The starting design is a 93-residue minibinder that lays its third and fourth helices against the target, a bacterial Phage Tail Collar Domain.

Target sequence: MMAPGMDNPFFMRPGFGELPVGSVTAFAGTLGAPDTAGAATTVTPQDYTTNPLEAWGWMFCNGRSLSIYDYPELFAALGYVYGGSGDQFQIPDYRGYFLRGIGTGTNNDPDIGMRQVPPGGQGQSSGVGSTQTFAVETHEHTYNSAPAPATSSSPATAAGAPSSTPTLTTGGPVPGQGQSSPVLVSQYETRPLNVYVNHIIKFTYGLKQFVQ

Starting design: GDEDDEETDERLDRLRRRLKRMDGRDDEEDDRTFRALRELLRIYPPAQRRIILRNMAAFLSANSKDPDVFRRFLRALARRLRRLRRRLRRRRQ

Modelled complex:
């Protein structure tokens, strides 16, 4: 006789279609208390630690500290890479990050030597979990400047004509004109068009059962 | 194959010896847990076993003053892996 859920392919097929513990994916839904209750009120912080995803073996990547005893499968996969000590460890905090495949052994991350260890963690500076801050590729724009005026033949000095090109600074970037989709100027980052999702991590191969 | 299984067994034996050196204990419960983990870690491919064993070693080092926390972790991990192995075996039937 089969228990409830044993003939359900989502509960009884570990390995087929099941992701490894430590896998991270995007979840497009909101997190926290059920949407009907939390979303009907004003701006209040959501408690991501109690959302229904955890009943399905997934949790939000918010840097949370976890007991190694309660989450031994996840600790076996992550160790202390993202932080923690003793009997506690941290999951990654991916809020606001774009995730990038590890570039070690390739030329696909030219600034790999500038990467930082995971904040508060015990990972490697070029390993999984390492971070890389904002950058823009170097560039320059040529322009024609007026040559300095010839020196005055007057015994007085040429008051308006220094012997070198003045130090000039172009203005900052401006929004493009005539674009079908305007590109904004940001004071703080260079970014593509983007959309928020929630990064979630699989912490167990099986749904919890009560004491057997 | 066989070389990978021997590597896993040797690394588990090293952890067991480290644990014994910390508090002088190596009882029947420890023996059962390490024997179980030899079998249960075979659920993973060899590269993943090496990562898990490295994380185990790090945990043992982080808790050298209280080795019983490491024993509790090993038992918790073994319970979860037994559950996974049972689910995998039922899938094959």
């Amino acid at each position: 006789m089969m228990a409830p859920g044993m003939d359900n392919p989502f509960f009884m097929r570990p390995g087929f279609g099941e992701l490894p513990v430590g896998s991270v994916t995007a979840f497009a839904g909101t997190l926290g208390a059920p949407d009907t209750a939390g979303a009907a009120t004003t701006v209040t912080p959501q408690d991501y630690t109690t959302n229904p995803l955890e009943a399905w073996g997934w949790m939000f990547c918010n840097g949370r500290s976890l007991s190694i005893y309660d989450y031994p499968e996840l600790f076996a996969a992550l160790g202390y890479v993202y932080g923690g000590s003793g009997d506690q460890f941290q999951i990654p905090d991916y809020r606001g990050y774009f995730l990038r495949g590890i570039g070690t052994g390739t030329n696909n991350d030219p600034d790999i030597g500038m990467r930082q260890v995971p904040p508060g963690g015990q990972g490697q500076s070029s390993g999984v979990g390492s971070t890389q801050t904002f950058a823009v590729e170097t560039h320059e724009h040529t322009y024609n400047s007026a040559p300095a005026p010839a020196t005055s033949s007057s015994p007085a000095t040429a008051a308006g004509a220094p012997s070198s090109t003045p130090t000039l600074t172009t203005g900052g970037p401006v929004p493009g004109q005539g674009q079908s989709s305007p590109v904004l100027v940001s004071q703080y980052e260079t970014r593509p068009l983007n959309v928020y999702v929630n990064h979630i991590i699989k912490f167990t191969y099986g749904l919890k059962q009560f004491v057997q | 194959g066989d070389e990978d299984d021997e590597e896993t067994d040797e690394r588990l034996d090293r952890l067991r010896r480290r644990l014994k050196r910390m508090d002088g204990r190596d009882d029947e419960e420890d023996d059962r847990t390490f024997r179980a983990l030899r079998e249960l870690l075979r659920i993973y491919p060899p590269a993943q076993r090496r990562i898990i064993l490295r994380n185990m070693a790090a945990f043992l080092s982080a808790n050298s003053k209280d080795p019983d926390v490491f024993r509790r972790f090993l038992r918790a991990l073994a319970r979860r892996l037994r559950r996974l192995r049972r689910r995998l075996r039922r899938r094959r039937q």

The binder's Phe59, Phe73 and Leu77 cover a largely hydrophobic target patch formed by Ile68, Pro72, Phe75, Ala76 and Tyr80. The far end of helix 4 reaches the target's Pro14 and Tyr205.

All structures and outcomes here are computed predictions, plausible but untested by experiment. Each mutant is built from the incumbent, the best design so far, and compared with it. Mutations always refer to the binder.

## Mutant 1

Binder Arg80 forms a salt bridge with target Glu73, Leu84 packs against target Pro14 and Tyr205, and Arg91 hydrogen-bonds to that proline's backbone. What happens with R80K, L84K and R91T?

Result: The mutant ranks worse, and the model cannot place it reliably. Losing arginine hydrogen bonds or putting a charge at a nonpolar contact could each be responsible.

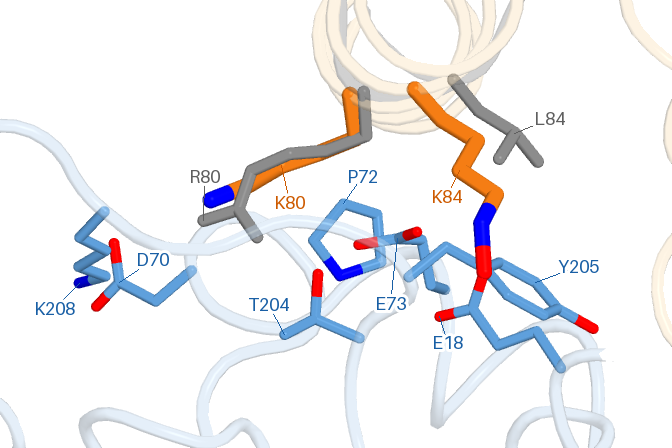
R80K and L84K near target Glu73 and Tyr205, with old side chains gray, new ones orange and target residues blue. In every panel, a dashed line is a polar contact in that particular model; only those that persist from model to model count as bonds in the text.

## Mutant 2

Binder Asp66 has no stable contact, Val69 touches target Tyr69, and Leu84 meets target Pro14 and Tyr205. How do D66N, V69I and L84F fare?

Result: This one scores above the start and becomes the incumbent. Asn66 stays free, Ile69 shifts to target Gly86, and Phe84 keeps the leucine's partners. Binder Asn55 gains a hydrogen bond to the target's Ala77 backbone, while Phe59 and Ala62 lose some packing. An aromatic ring may suit the proline and tyrosine, though its share of the gain is unknown.

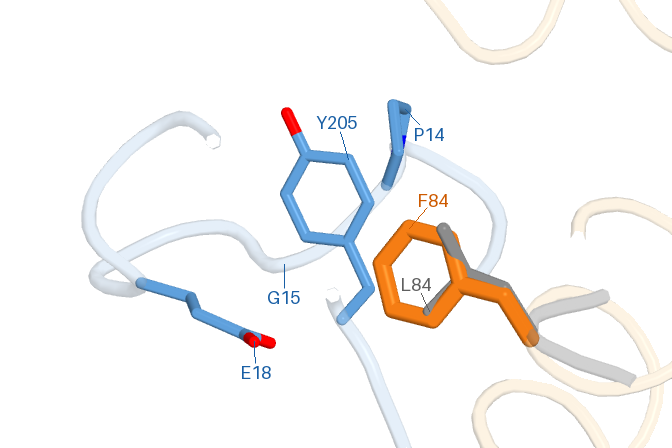
L84F beside target Pro14 and Tyr205, with the old binder laid onto the new pose.

## Mutant 3

The binder's Pro45 makes no lasting contact, while Ile52 rests on target Ala76 and Leu88 on target Pro14. What do P45N, I52L and L88H do?

Result: They rank far worse, leaving the binding mode uncertain. A looser loop or disturbed nonpolar packing might be the cause.

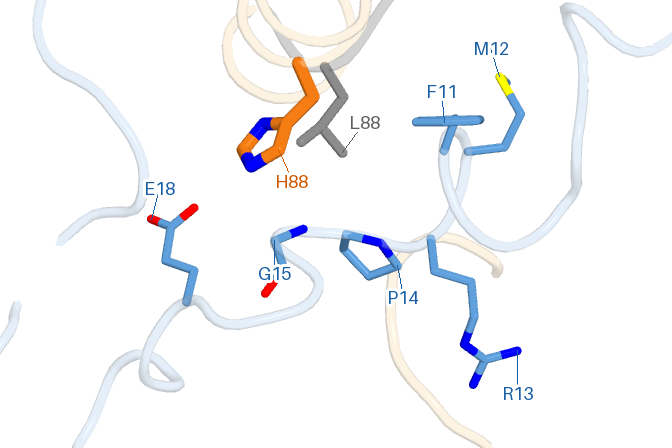
L88H near target Pro14 and Gly15, overlaid on the earlier pose.

## Mutant 4

Binder Phe59 sits against target Ile68, Phe75 and Tyr80, Arg80 pairs with target Glu73, and Phe84 lies on target Pro14 and Tyr205. What follows from F59W, R80P and F84W?

Result: The mutant scores far below the incumbent, without a dependable placement. Proline removes the salt bridge and probably disrupts helix 4, and either tryptophan may add crowding.

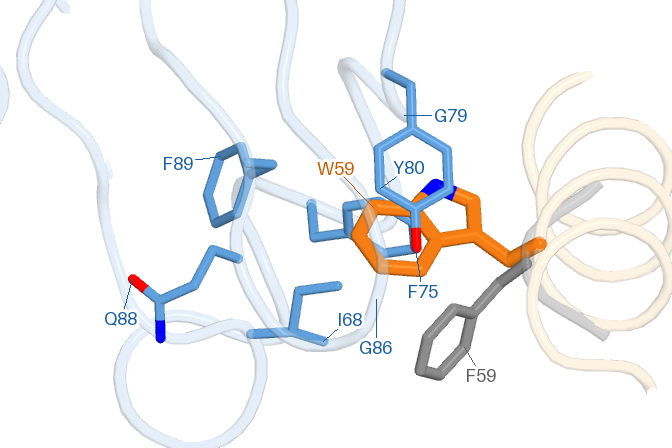
F59W among target Ile68, Phe75 and Tyr80, overlaid on the earlier pose.

## Mutant 5

Ile43, in binder helix 2, packs against target Pro14. How does I43T compare?

Result: It ranks far worse, and no clear docking emerges. The smaller, more polar threonine likely weakens packing against the proline or within the binder itself.

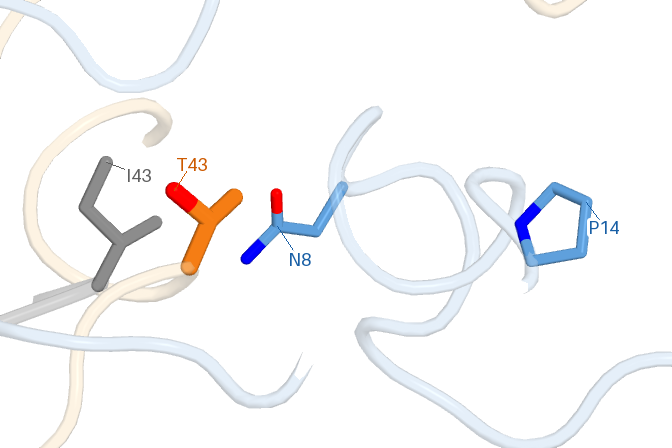
I43T with target Asn8 and Pro14.

## Mutant 6

Binder Tyr44 leans on target Tyr205, Ala62 grazes target Tyr80, and Arg72 lies along target Tyr69. What comes of Y44K, A62P and R72H?

Result: Together they score far below the incumbent, and the complex is poorly defined. Losing the ring at 44 and putting proline into helix 3 are both plausible causes.

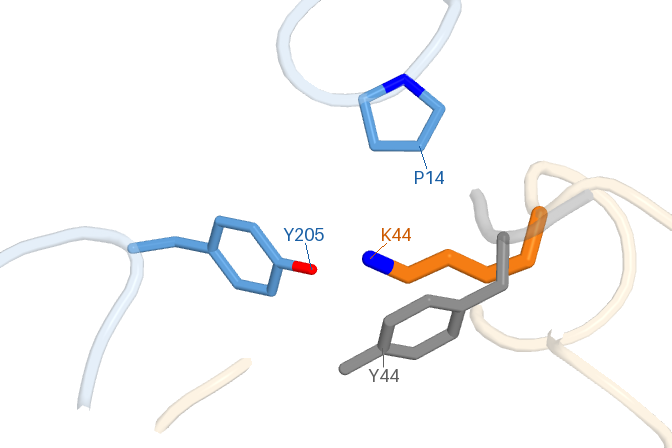
Y44K near target Pro14 and Tyr205, overlaid on the earlier pose.

## Mutant 7

Binder Ala62 and Arg83 only brush target Tyr80 and Gly206, respectively, while Asn63 hydrogen-bonds to that tyrosine and the target's Gly86 backbone. What is the effect of A62F, N63Q and R83K?

Result: The design ranks far worse, with no trustworthy pose. Glutamine may be too long to reproduce the asparagine's bonds, although the other mutations could contribute.

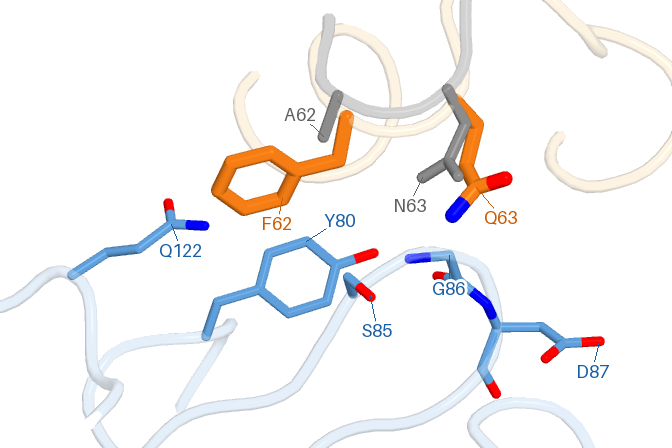
N63Q and A62F near target Tyr80 and Gly86, overlaid on the earlier pose.

## Mutant 8

Binder Asn55 hydrogen-bonds to the backbone of target Ala76 and Ala77. The binder's own Ala76 touches target Pro72, and Phe84 meets target Pro14 and Tyr205. Where do N55L, A76K and F84L land?

Result: They score far below the incumbent, and the model finds no convincing arrangement. Leucine at 55 cannot make the side-chain hydrogen bonds, and lysine may not fit where alanine did.

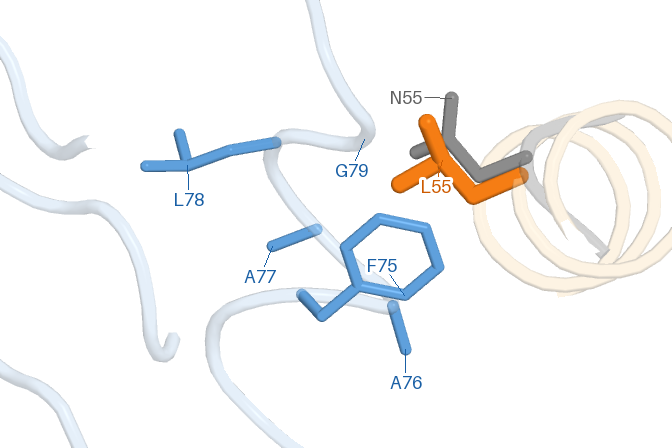
N55L beside target Ala76 and Ala77, overlaid on the earlier pose.

## Mutant 9

Binder Ile51 skims target Ala76 and Ala77, Ile52 packs on the first of these, and Phe84 contacts target Pro14 and Tyr205. How do I51L, I52R and F84W perform?

Result: This combination ranks far worse and has no settled position on the target. Arginine may be a poor partner for the small nonpolar alanine. Tryptophan at 84 is again a suspect, but only in company.

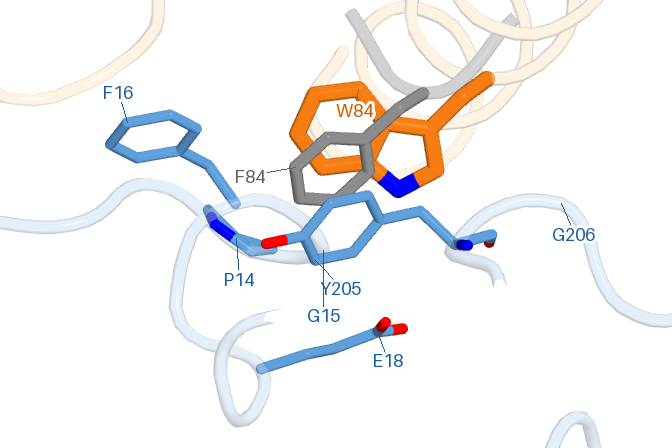
F84W near target Pro14, Glu18 and Tyr205.

## Mutant 10

The binder's Tyr44 touches target Tyr205, Phe59 covers target Ile68, Phe75 and Tyr80, and Arg72 meets target Tyr69. What about Y44L, F59Y and R72I?

Result: The mutant scores far below the incumbent, its docking unresolved. A hydroxyl in the hydrophobic patch may be costly, as may shorter side chains against the target's Tyr205 and Tyr69.

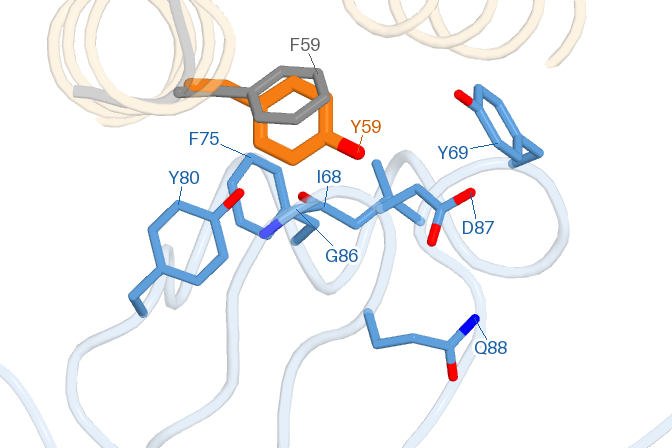
F59Y among target Ile68, Phe75 and Tyr80, overlaid on the earlier pose.

## Mutant 11

Gln48, in binder helix 3, lies just within reach of target Pro20, Val21 and Tyr205. What does Q48V do?

Result: It ranks far worse, and the placement becomes unreliable. Such faint contacts do not explain so large a drop.

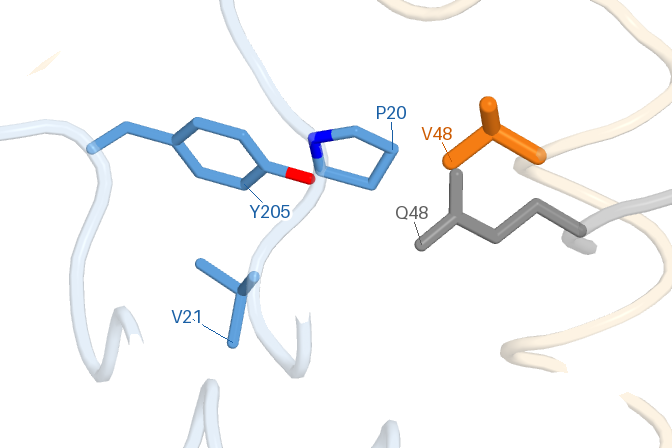
Q48V with target Pro20, Val21 and Tyr205.

## Mutant 12

Binder Phe84 packs against target Pro14 and Tyr205. How does F84H compare?

Result: The two rank about level, so phenylalanine stays. His84 keeps Tyr205 but loses Pro14. Elsewhere, binder Arg80 gains a hydrogen bond to target Thr204, Phe73 reaches target Ala76, and Asn63 stops packing on target Gly86. A smaller, more polar ring appears sufficient here.

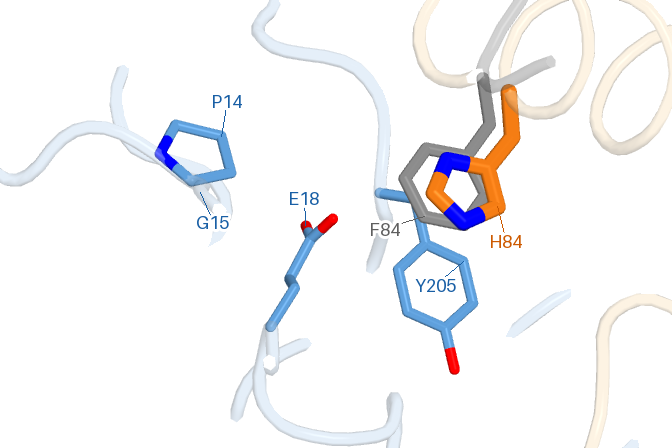
F84H beside target Pro14 and Tyr205.

## Mutant 13

Binder Ile51 makes only glancing contact with target Ala76 and Ala77. What happens with I51T?

Result: The mutant ranks better and takes over as incumbent. Thr51 touches the alanines just as lightly, and binder Phe84 now also packs on target Glu18. A polar group may suit this edge position, but the contacts offer little explanation.

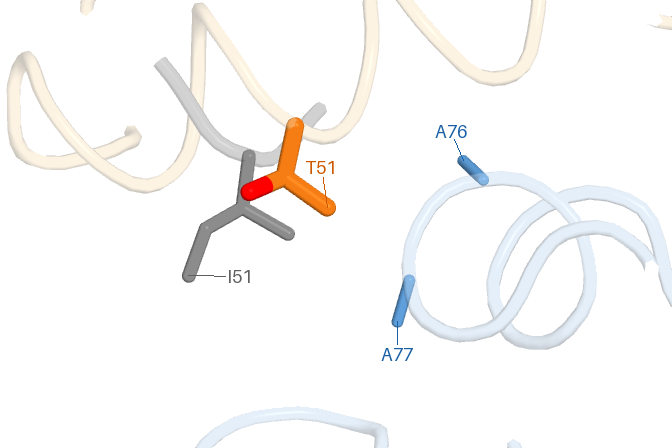
I51T next to target Ala76 and Ala77.

## Mutant 14

Binder Pro45 has no regular partner, Phe59 contacts target Ile68, Phe75 and Tyr80, and Arg72 rests on target Tyr69. How do P45Q, F59I and R72W fare?

Result: They score far below the incumbent, and the pose is in doubt. Isoleucine branches close to the backbone and may fit the patch badly, though either accompanying mutation could be the cause.

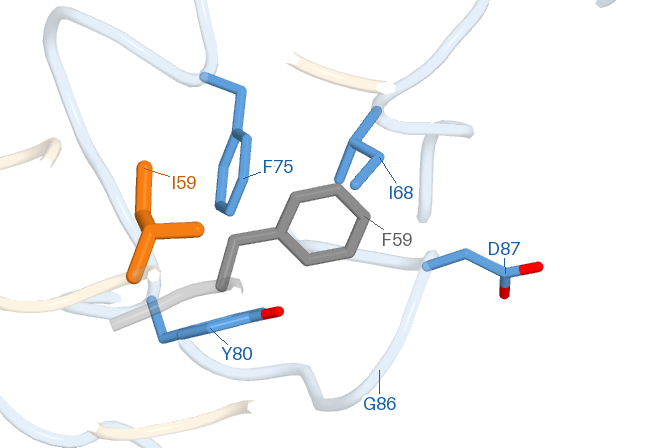
F59I with target Ile68, Phe75 and Tyr80.

## Mutant 15

Binder Arg87 makes a salt bridge with target Glu18 and a hydrogen bond to the target's Tyr205 backbone. What does R87K change?

Result: The ranking hardly moves, and arginine is kept. Lys87 only brushes both partners, which suggests that these bonds contribute little, or that a nearby positive charge is enough.

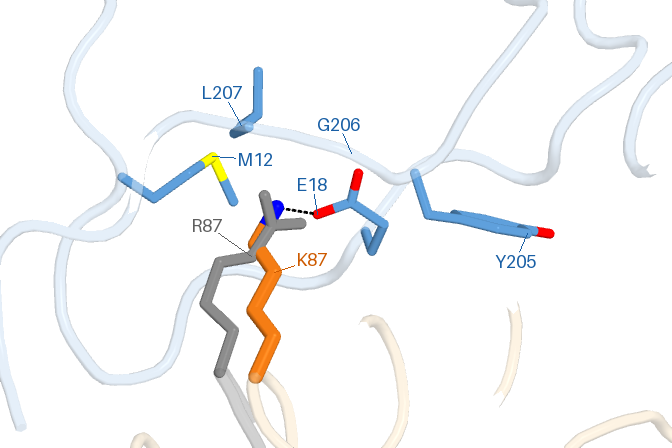
R87K near target Glu18 and Tyr205.

## Mutant 16

The binder's Tyr44 packs on target Tyr205, Phe59 sits against target Ile68, Phe75 and Tyr80, and Ala62 grazes that last tyrosine. What comes of Y44F, F59L and A62R?

Result: The mutant scores far above the incumbent and replaces it. Phe44 and Leu59 keep their predecessors' partners. Arg62 packs on target Tyr80 and Gln122 and hydrogen-bonds to the glutamine. Binder Thr51, Asn55 and Ile69 gain packing on target Ala77, Ala76 and Asp87, respectively. Arginine's reach may extend the interface while the smaller leucine lets helix 3 settle, but their effects cannot be separated from each other or from Y44F.

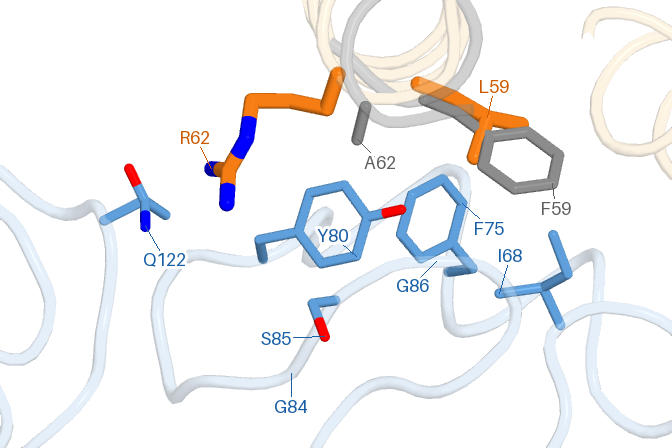
F59L and A62R with target Ile68, Phe75, Tyr80 and Gln122.

## Mutant 17

Binder Gln48 now lightly touches target Pro20 and Tyr205. How does Q48M perform?

Result: It ranks about the same, and the incumbent stands. Met48 packs on Pro20, but this peripheral contact seems to add little.

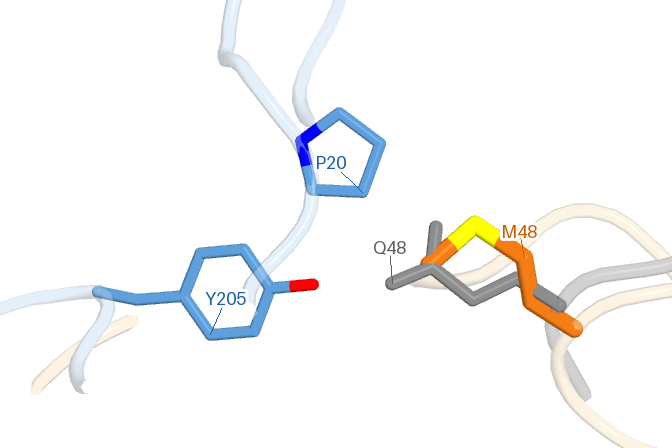
Q48M with target Pro20 and Tyr205.

## Mutant 18

Binder Gln48 still sits at the fringe of target Pro20 and Tyr205. What about Q48I?

Result: The mutant scores level with the incumbent and is not adopted. Ile48 also packs on Pro20. Since isoleucine is tolerated, branching alone is unlikely to explain the drop with valine, though that was tried on an earlier incumbent.

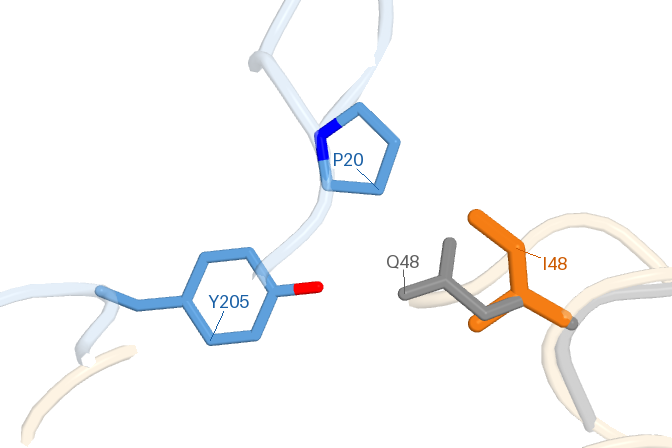
Q48I with target Pro20 and Tyr205.

## What the target wants

Mutant 16 is the overall best. It carries Y44F, I51T, F59L, A62R, D66N, V69I and L84F, ranks far better than the start, and has a confidently predicted interface.

Final design: GDEDDEETDERLDRLRRRLKRMDGRDDEEDDRTFRALRELLRIFPPAQRRTILRNMAALLSRNSKNPDIFRRFLRALARRLRRFRRRLRRRRQ

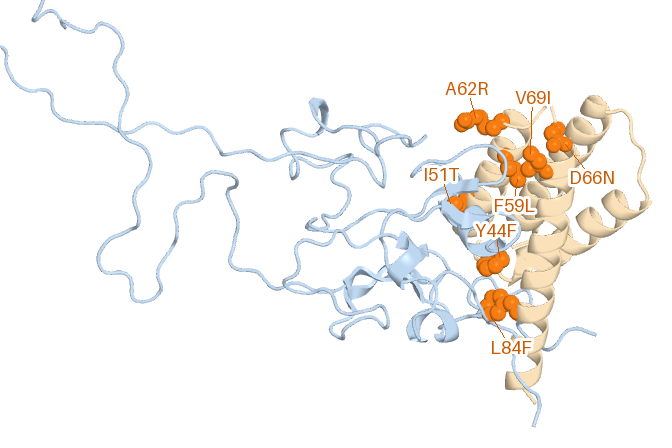
The final complex, with the target pale blue, the binder pale orange and side chains that differ from the start as orange spheres.

The predictions favor a nonpolar center, with binder Leu59 and Phe73 on target Ile68 and Phe75, and Ile52 and Leu77 on target Ala76. Polar side chains frame it: Asn55 bonds to the backbone of target Ala76 and Ala77, Asn63 to target Tyr80, Arg62 to target Gln122, and Arg80 to target Glu73.

At the second patch, they favor rings at binder positions 44 and 84 against target Tyr205, with histidine an acceptable alternative at 84, and Leu88 on target Pro14. Position 87 accepts arginine or lysine. At the margins, threonine is preferred to isoleucine at 51, and extra nonpolar packing at 48 brings no clear benefit.

The clearest mutations to avoid are I43T and Q48V, each very costly alone. Prolines within the contacting helices, tryptophan at 59 or 84, and replacements for Asn55, Asn63, Arg72 or Arg80 also look risky, though they were seen only in combinations.